Mutating an antibody Fv against trigger factor

The target is the FKBP-type PPIase domain of trigger factor from Chlorobaculum parvum.

Target sequence: GDTLIGDVTKLDADGNAVENGKNENHHFNLEYLPADNPFRMALEGRKAGDSVEVNVEPKEEGGEAIRYRVDVKEVKRLELP

Starting Fv, numbered sequentially along each chain: VH: QVQLQESGPGLVKPSETLSLTCTVSGFSVSNYYLHWVRQAPGKGLEWLGVIDPKEQTNYNTPFTSRLTISVDTSKNQFSLKLSSVTAADTAVYYCARSDRSYFGHWGQGTLVTVSS VL: EIVLTQSPDFQSVTPKEKVTITCRASQSVLPLLHWYQQKPDQSPKLLIKHASTLDSGIPSRFSGSGSGTDFTLTINSLEAEDAATYYCQQGFQYPRTFGQGTKLEIK

Structure prediction before any mutation:
Amino acid sequence: GDTLIGDVTKLDADGNAVENGKNENHHFNLEYLPADNPFRMALEGRKAGDSVEVNVEPKEEGGEAIRYRVDVKEVKRLELP
Amino acid sequence: QVQLQESGPGLVKPSETLSLTCTVSGFSVSNYYLHWVRQAPGKGLEWLGVIDPKEQTNYNTPFTSRLTISVDTSKNQFSLKLSSVTAADTAVYYCARSDRSYFGHWGQGTLVTVSS
Amino acid sequence: EIVLTQSPDFQSVTPKEKVTITCRASQSVLPLLHWYQQKPDQSPKLLIKHASTLDSGIPSRFSGSGSGTDFTLTINSLEAEDAATYYCQQGFQYPRTFGQGTKLEIK
């Protein structure tokens, strides 16, 4: 299974980075993520250099949308280089 | 109205199989992620496993050899079987539905005691 | 497995005080951290989903914050009915895990 490393940035309603909302070099072991994990759904098949927006909580009555951007830095695969 | 309710025997003998059914209403078992969670008396919550809309399962590591979760779409039910029980399996068992990783809907829970 | 460690395990509190409960994850769960309230002989009740979003019908005195590994549940003005045990839960990966619980009692 693939391990993806990327910077994860929380976004506000206008798409701007939220203060203190960045997690650098986050490791995603895609095989361990539940099928309904929004990060797994967005990140499968991506490669280094991709910038991907992830909608964790869509806007609903009484609540704010929760959105993230993942900037993919590295994808480690079982394949030989 | 989304509702889940556990049913099954409250007393199970050691080494036998614990069998519970969760009957749901207000949604179809075939469309959601459905979980079993337990709580030993005076202790915290322990996730046991899940069955998804494709009927694929994921079980917590200590239970992989003993646990079966299955669905019966015709009765709108899902079930738990836990084999080879011991006193350590005495707990309140909850069925729950998850949405986007959280458990928004729970059954009332049913106490199962494992005792001779 | 992602271990969630809550602090404190127990707290005796006076009504109208501000109460803070923390949950620390052994690795990042991003915002996929949820809080539940459980009263004696009742099933858990969802309070906060995805770190900071109140579930429908939850009083505004409850709030949640944090991301990554460090999360906080806050009760801004404690009411007697808030005496309960509180659990955090991560939904980021399998197996799903809960914190050990924080019991709040009224002084």

Every structure and every effect on binding here is a computational prediction, not a measurement.

Does changing heavy tyrosine 33 to lysine and light leucine 30 to tryptophan do anything to binding at all? The starting Fv, our parent sequence, has no reliable placement on the target, so we have no contacts to consult.

Prediction: Yes, it weakens it. This candidate cannot be placed either, and we cannot separate the added charge from the added bulk.

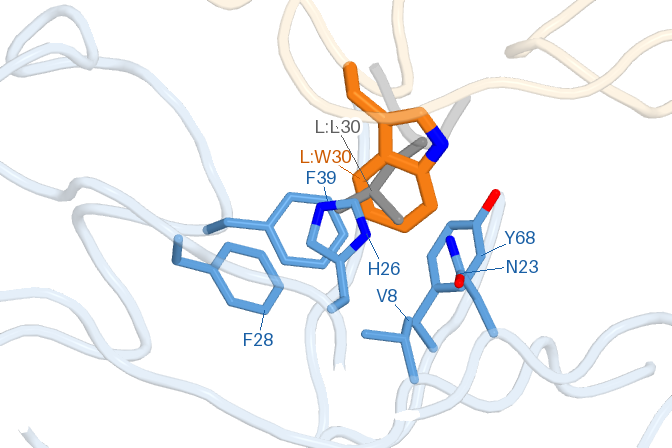
Light leucine 30 to tryptophan, with the old side chain gray, the new one orange, and target residues including Val8, Phe28 and Phe39 blue. The close-ups each come from a single predicted structure, whose polar contacts are dashed; only those that persist from model to model count as bonds in the text.

After changing light phenylalanine 92 to alanine and glutamine 93 to leucine, both in CDR-L3, how does the candidate compare with the parent sequence?

Prediction: It binds worse. Losing an aromatic ring may matter, but there is no trustworthy pose to support that inference.

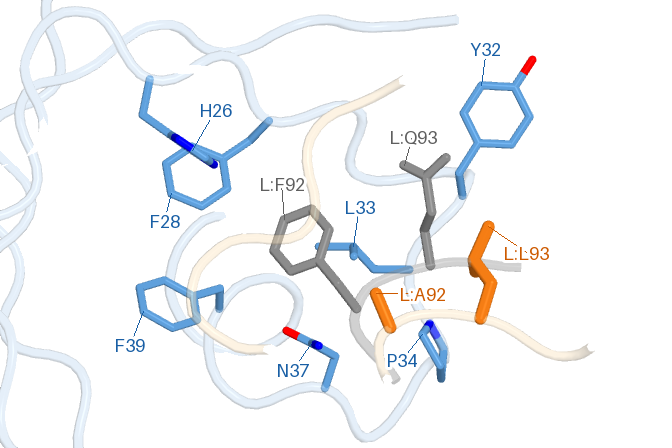
Light phenylalanine 92 to alanine and glutamine 93 to leucine, with target His26, Phe28 and Leu33.

Which way does affinity shift if we change heavy tyrosine 33 to lysine in CDR-H1 and heavy arginine 100 to isoleucine in CDR-H3?

Prediction: Probably downward. The pose remains uncertain and offers no explanation.

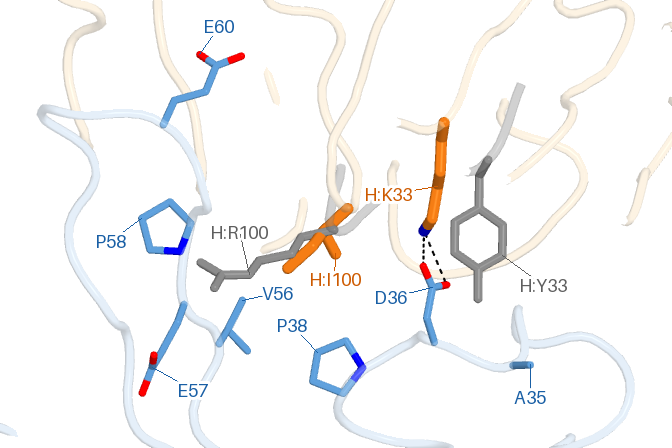
Heavy arginine 100 to isoleucine and tyrosine 33 to lysine, with target Ala35, Asp36 and Glu57.

Is binding increased, decreased or unchanged by mutating only light glutamine 93 to tryptophan?

Prediction: Decreased. A bulky ring may fit poorly here, though the model is too uncertain to show it.

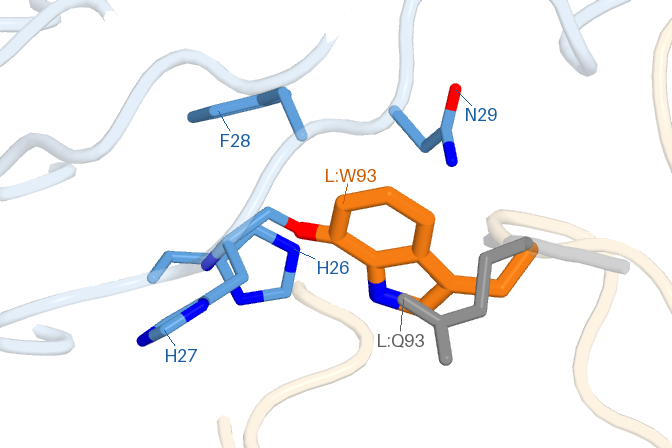
Light glutamine 93 to tryptophan, with the old binder laid onto the new pose and target His26 through Asn29 drawn.

Which direction does binding move with light histidine 50 to asparagine in CDR-L2 and light glycine 91 to tryptophan in CDR-L3?

Prediction: Downward. Tryptophan could crowd a loop built around glycine, but neither mutation is isolated and the placement is unresolved. The starting Fv remains the parent sequence.

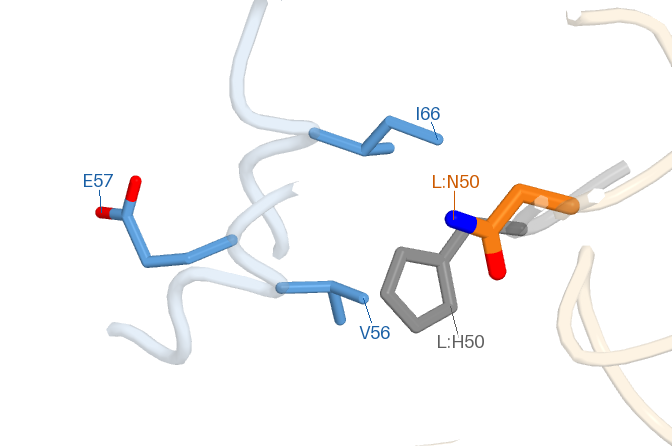
Light histidine 50 to asparagine, with target Val56, Glu57 and Ile66.

Does heavy tyrosine 33 to phenylalanine, which removes a hydroxyl, do anything to binding?

Prediction: Yes, it strengthens it. A credible pose emerges, with heavy Phe33 resting against target Ala35 and Asp36. Perhaps the hydroxyl crowds this target loop or is costly to bury there. This candidate becomes the parent sequence.

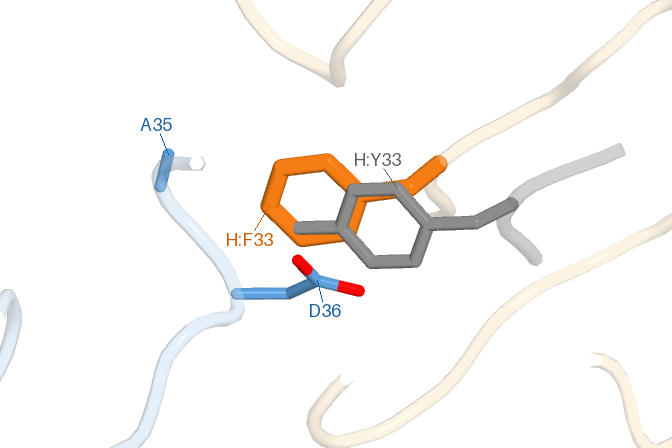
Heavy tyrosine 33 to phenylalanine, with target Ala35 and Asp36.

Heavy Asp52, in CDR-H2, just grazes target Ala35. After changing aspartate 52 to glutamate, how does the candidate compare?

Prediction: It binds better. Heavy Glu52 brushes target Pro34 as well as Ala35. Elsewhere, light Leu30 meets target Val8 and light Lys49 leaves target Glu57. The longer side chain may reach the loop more comfortably, though such faint contacts explain little. We carry it forward.

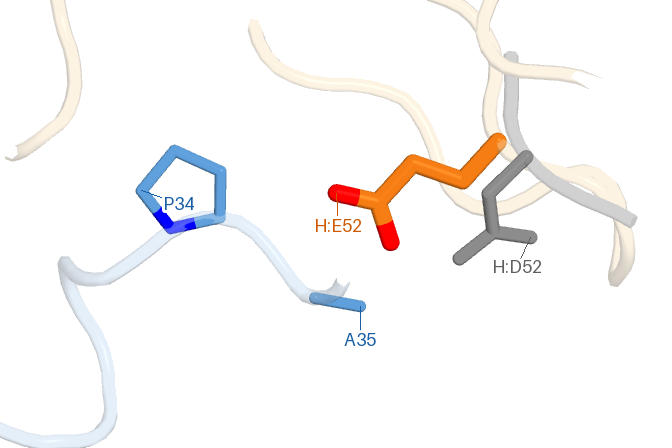
Heavy aspartate 52 to glutamate, with target Pro34 and Ala35.

Light Gln93 skims target Tyr32, Leu33 and Pro34. Which way does glutamine 93 to methionine shift affinity?

Prediction: Neither way; affinity is likely about the same. Light Met93 makes a nonpolar contact with target Leu33, and heavy Arg100 reaches target Asn55 and Pro58. But CDR-H3 loses hydrogen bonds to target Asp36 and its salt bridge to Glu57, which may cancel the gains. We keep glutamine.

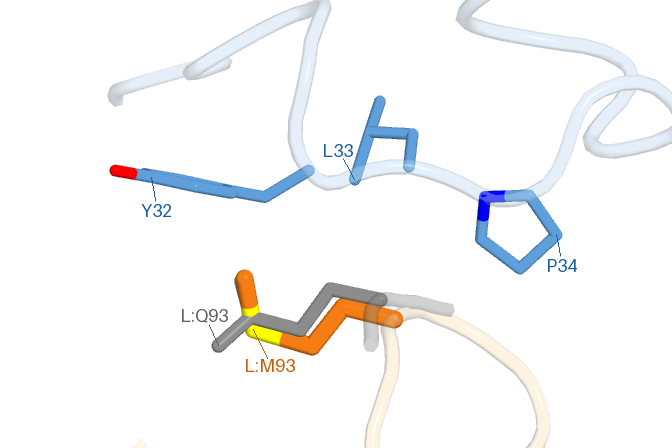
Light glutamine 93 to methionine, with target Tyr32, Leu33 and Pro34.

Heavy Gln56, in CDR-H2, has no consistent partner on the target. How would you classify the effect of glutamine 56 to arginine on binding?

Prediction: Essentially unchanged. Heavy Arg56 hydrogen-bonds to the backbone of target Glu31 but sits near the positive target Arg40. Repulsion, along with reshuffled light-chain contacts, may offset the new bond. The parent sequence stands.

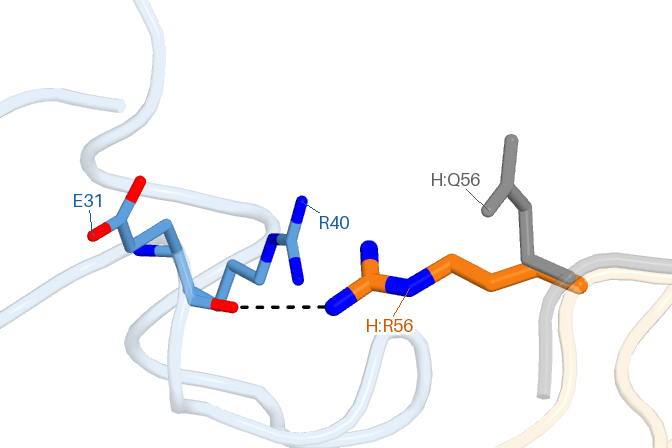
Heavy glutamine 56 to arginine, with target Glu31 and Arg40.

Light Phe92 lies against target His26, Phe28 and Leu33, and its backbone hydrogen-bonds to target Asn37. Where does binding move with phenylalanine 92 to tyrosine?

Prediction: Nowhere; it stays about flat. Light Tyr92 keeps the Leu33 and Asn37 contacts but exchanges packing against His26 and Phe28 for a hydrogen bond to His26, apparently an even trade. Phenylalanine stays.

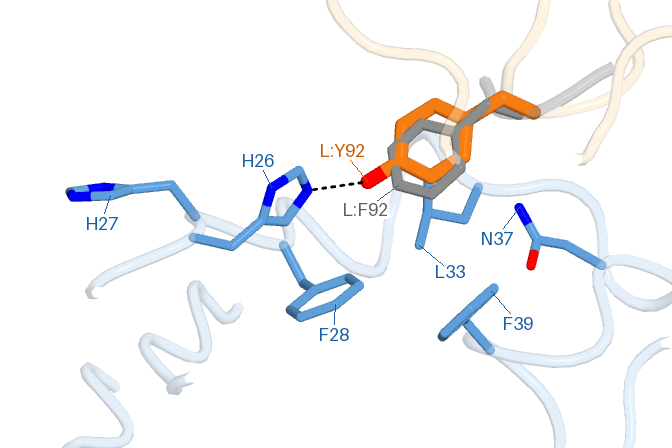
Light phenylalanine 92 to tyrosine, with target His26, Phe28, Leu33 and Asn37.

Heavy Ser98 and the backbone of heavy Arg100 hydrogen-bond to target Asp36. That arginine also bonds to the target's Val56 backbone and forms a salt bridge with Glu57. Light Tyr94 pairs backbones with target Tyr32 and leans on Pro34. Does combining heavy serine 98 to proline, heavy arginine 100 to asparagine and light tyrosine 94 to tryptophan affect binding?

Prediction: Yes, it weakens it greatly, and the Fv can no longer be placed reliably. Proline cannot donate serine's hydrogen bond and may distort CDR-H3, but any of the three mutations could be responsible. None is kept.

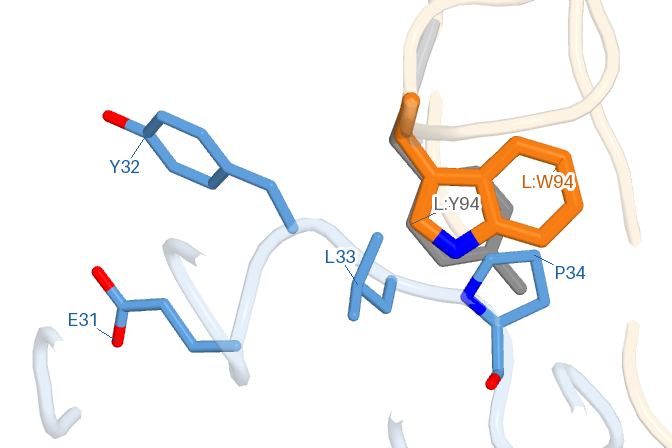
Light tyrosine 94 to tryptophan, with target Glu31 through Pro34.

Heavy Ser101 hydrogen-bonds to target Asp36 through its own backbone. Following serine 101 to histidine, how does the candidate compare?

Prediction: It binds worse. Heavy His101 bonds to target Asp36 and presses against Asp36, Asn37 and Pro38. Yet heavy Ser98 loses Asp36, and heavy Arg100 gives up its bonds to target Val56 and Glu57 for contact with Pro58. The ring seems to gain contacts at its neighbors' expense, and serine stays.

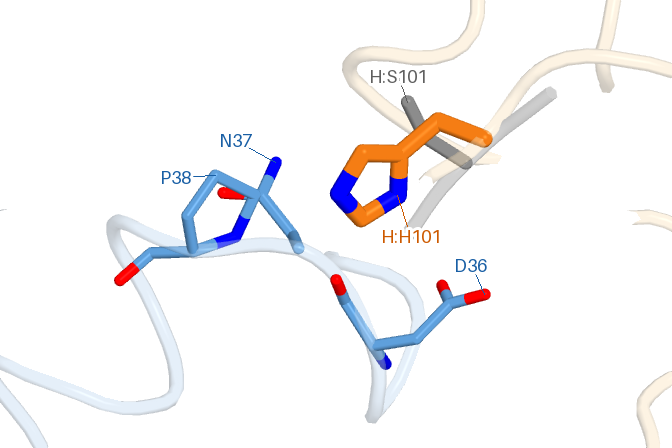
Heavy serine 101 to histidine, with target Asp36, Asn37 and Pro38.

Light Leu32, in CDR-L1, rests on target Pro38. In which direction does leucine 32 to histidine shift affinity?

Prediction: Neither; it likely holds steady. Light His32 touches target Val56 as well as Pro38. Hydrogen bonds appear elsewhere while CDR-H3 loses some to target Asp36 and Val56, so the changes may balance. We keep leucine.

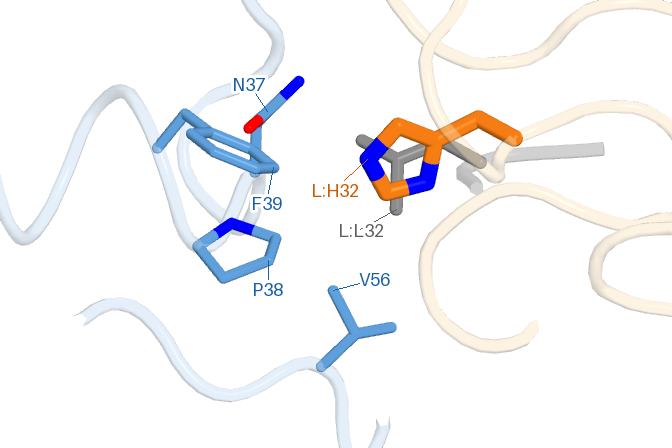
Light leucine 32 to histidine, with target Pro38 and Val56 among the residues drawn.

Return to light Gln93, at the edge of target Tyr32, Leu33 and Pro34. Is binding increased, decreased or unchanged with glutamine 93 to glutamate?

Prediction: Roughly unchanged. Light Glu93 settles against target Tyr32, while heavy Arg100 trades its salt bridge for other contacts and the light chain loses packing at target Val8 and His26. As with methionine, a local gain seems offset elsewhere. The parent sequence stands.

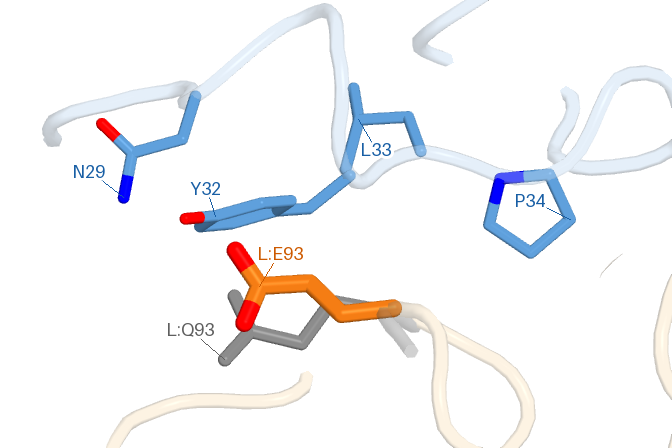
Light glutamine 93 to glutamate, with target Asn29, Tyr32, Leu33 and Pro34.

Heavy Phe33 covers target Ala35 and Asp36, the backbones of heavy Arg100 and Ser101 bond to Asp36, and the arginine also holds target Val56 and Glu57. Which direction does binding move with heavy phenylalanine 33 to asparagine, arginine 100 to glutamine and serine 101 to threonine?

Prediction: Upward. Both backbone bonds survive, heavy Asn33 adds a hydrogen bond to target Asp36, and heavy Thr101 nestles against Asp36 and Asn37. Heavy Glu52 now bonds to the target's Ala35 backbone. At target Glu57, heavy Gln100 bonds to the backbone, while the salt bridge and contacts from light His50 and Thr53 disappear. A closer fit around Asp36 plausibly outweighs those losses, though no single mutation can take the credit. All three enter the parent sequence.

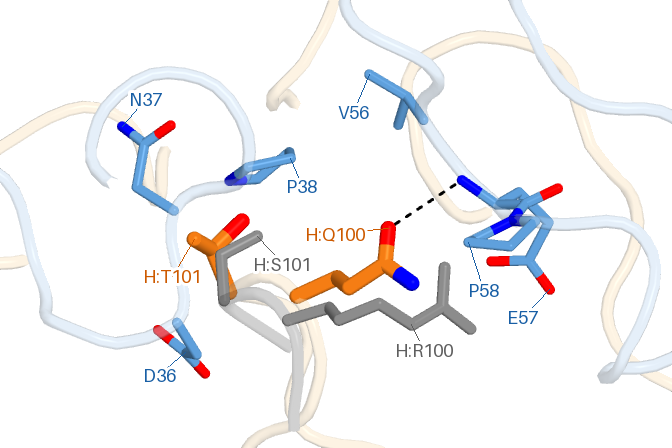
Heavy arginine 100 to glutamine and serine 101 to threonine, with target Asp36, Asn37, Val56 and Glu57.

Heavy Gln56 still lacks a steady partner. Does glutamine 56 to arginine do anything to binding in this parent sequence?

Prediction: Yes, it strengthens it. The only new feature evident is heavy Arg56 lying near the like-charged target Arg40, which does not explain the gain. Given its earlier neutral result, the mutation's value appears to depend on the surrounding sequence. We carry it forward.

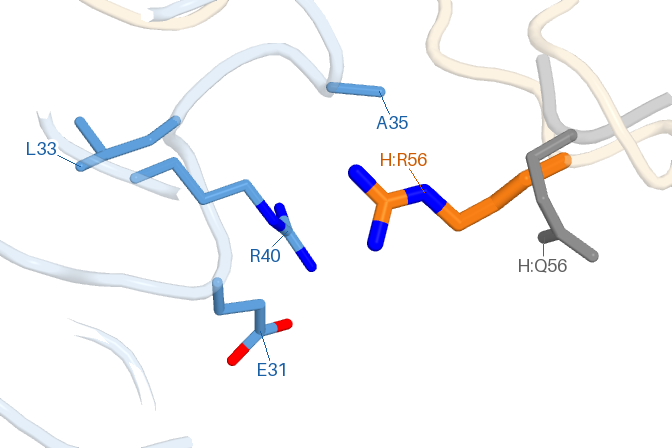
Heavy glutamine 56 to arginine, with target Glu31, Leu33, Ala35 and Arg40.

Heavy Asn33 touches and hydrogen-bonds to target Asp36. Light Arg96, in CDR-L3, forms a salt bridge with that same aspartate and lies against target Pro34. Following heavy asparagine 33 to valine and light arginine 96 to leucine, how does the candidate compare?

Prediction: It binds better, despite losing both polar interactions. Heavy Val33 sits against target Asp36, light Leu96 only grazes target Pro34, and heavy Thr101 gains contact with that proline. Light Gln93 loses contact with target Tyr32. With CDR-H3 already bonding to Asp36, nonpolar neighbors may be cheaper to bury, though we cannot separate the two mutations. Both are kept.

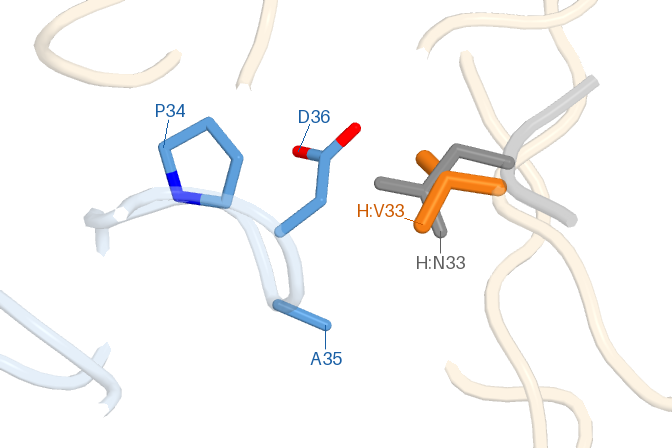
Heavy asparagine 33 to valine, with target Pro34, Ala35 and Asp36.

This candidate is the best overall, with a confidently modelled interface and far better predicted binding than the start. It carries heavy Val33, Glu52, Arg56, Gln100 and Thr101, and light Leu96.

Final sequence: VH: QVQLQESGPGLVKPSETLSLTCTVSGFSVSNYVLHWVRQAPGKGLEWLGVIEPKERTNYNTPFTSRLTISVDTSKNQFSLKLSSVTAADTAVYYCARSDQTYFGHWGQGTLVTVSS VL: EIVLTQSPDFQSVTPKEKVTITCRASQSVLPLLHWYQQKPDQSPKLLIKHASTLDSGIPSRFSGSGSGTDFTLTINSLEAEDAATYYCQQGFQYPLTFGQGTKLEIK

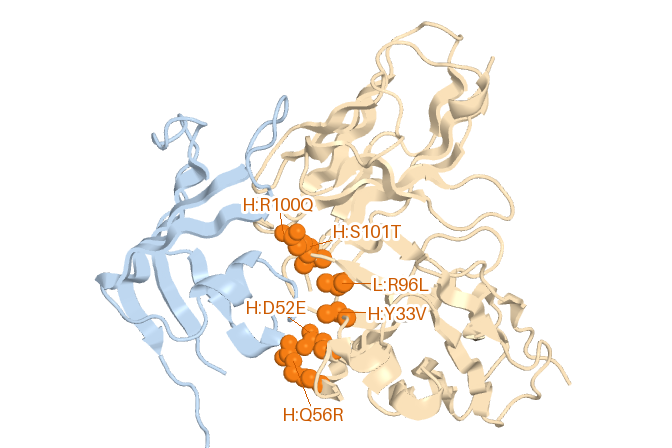
The whole final complex, with the target pale blue, the binder pale orange, and side chains that differ from the start as orange spheres.

So what does this target want from a binder? The predictions favor a close fit around its loop from Leu33 to Asn37. Target Asp36 takes hydrogen bonds from the small heavy Ser98 and the backbones of heavy Gln100 and Thr101, with compact side chains at heavy 33 and 101 packed alongside. Longer polar side chains reach the target's backbone: in the final model, heavy Glu52 bonds to Ala35, heavy Arg56 to Glu31 and Leu33, and heavy Gln100 to Val56.

From the light chain, the favored design offers mostly nonpolar and aromatic surface. Light Leu30, Pro31 and Phe92 cover a target patch that includes Val8, His26, Phe28, Phe39 and Tyr68. Light Leu32 meets target Pro38, light Tyr94 meets target Tyr32 and Pro34, and the polar light His50 and Thr53 contact target Glu57.

The predictions disfavor tyrosine at heavy 33, histidine at heavy 101 and tryptophan at light 93. Lysine at heavy 33, proline at heavy 98, alanine at light 92 and the other light-chain tryptophans are suspect, but appear only in combinations. Salt bridges to target Asp36 and Glu57 seem dispensable, so the computed results favor preserving CDR-H3's hydrogen bonds and snug packing over matching each target charge.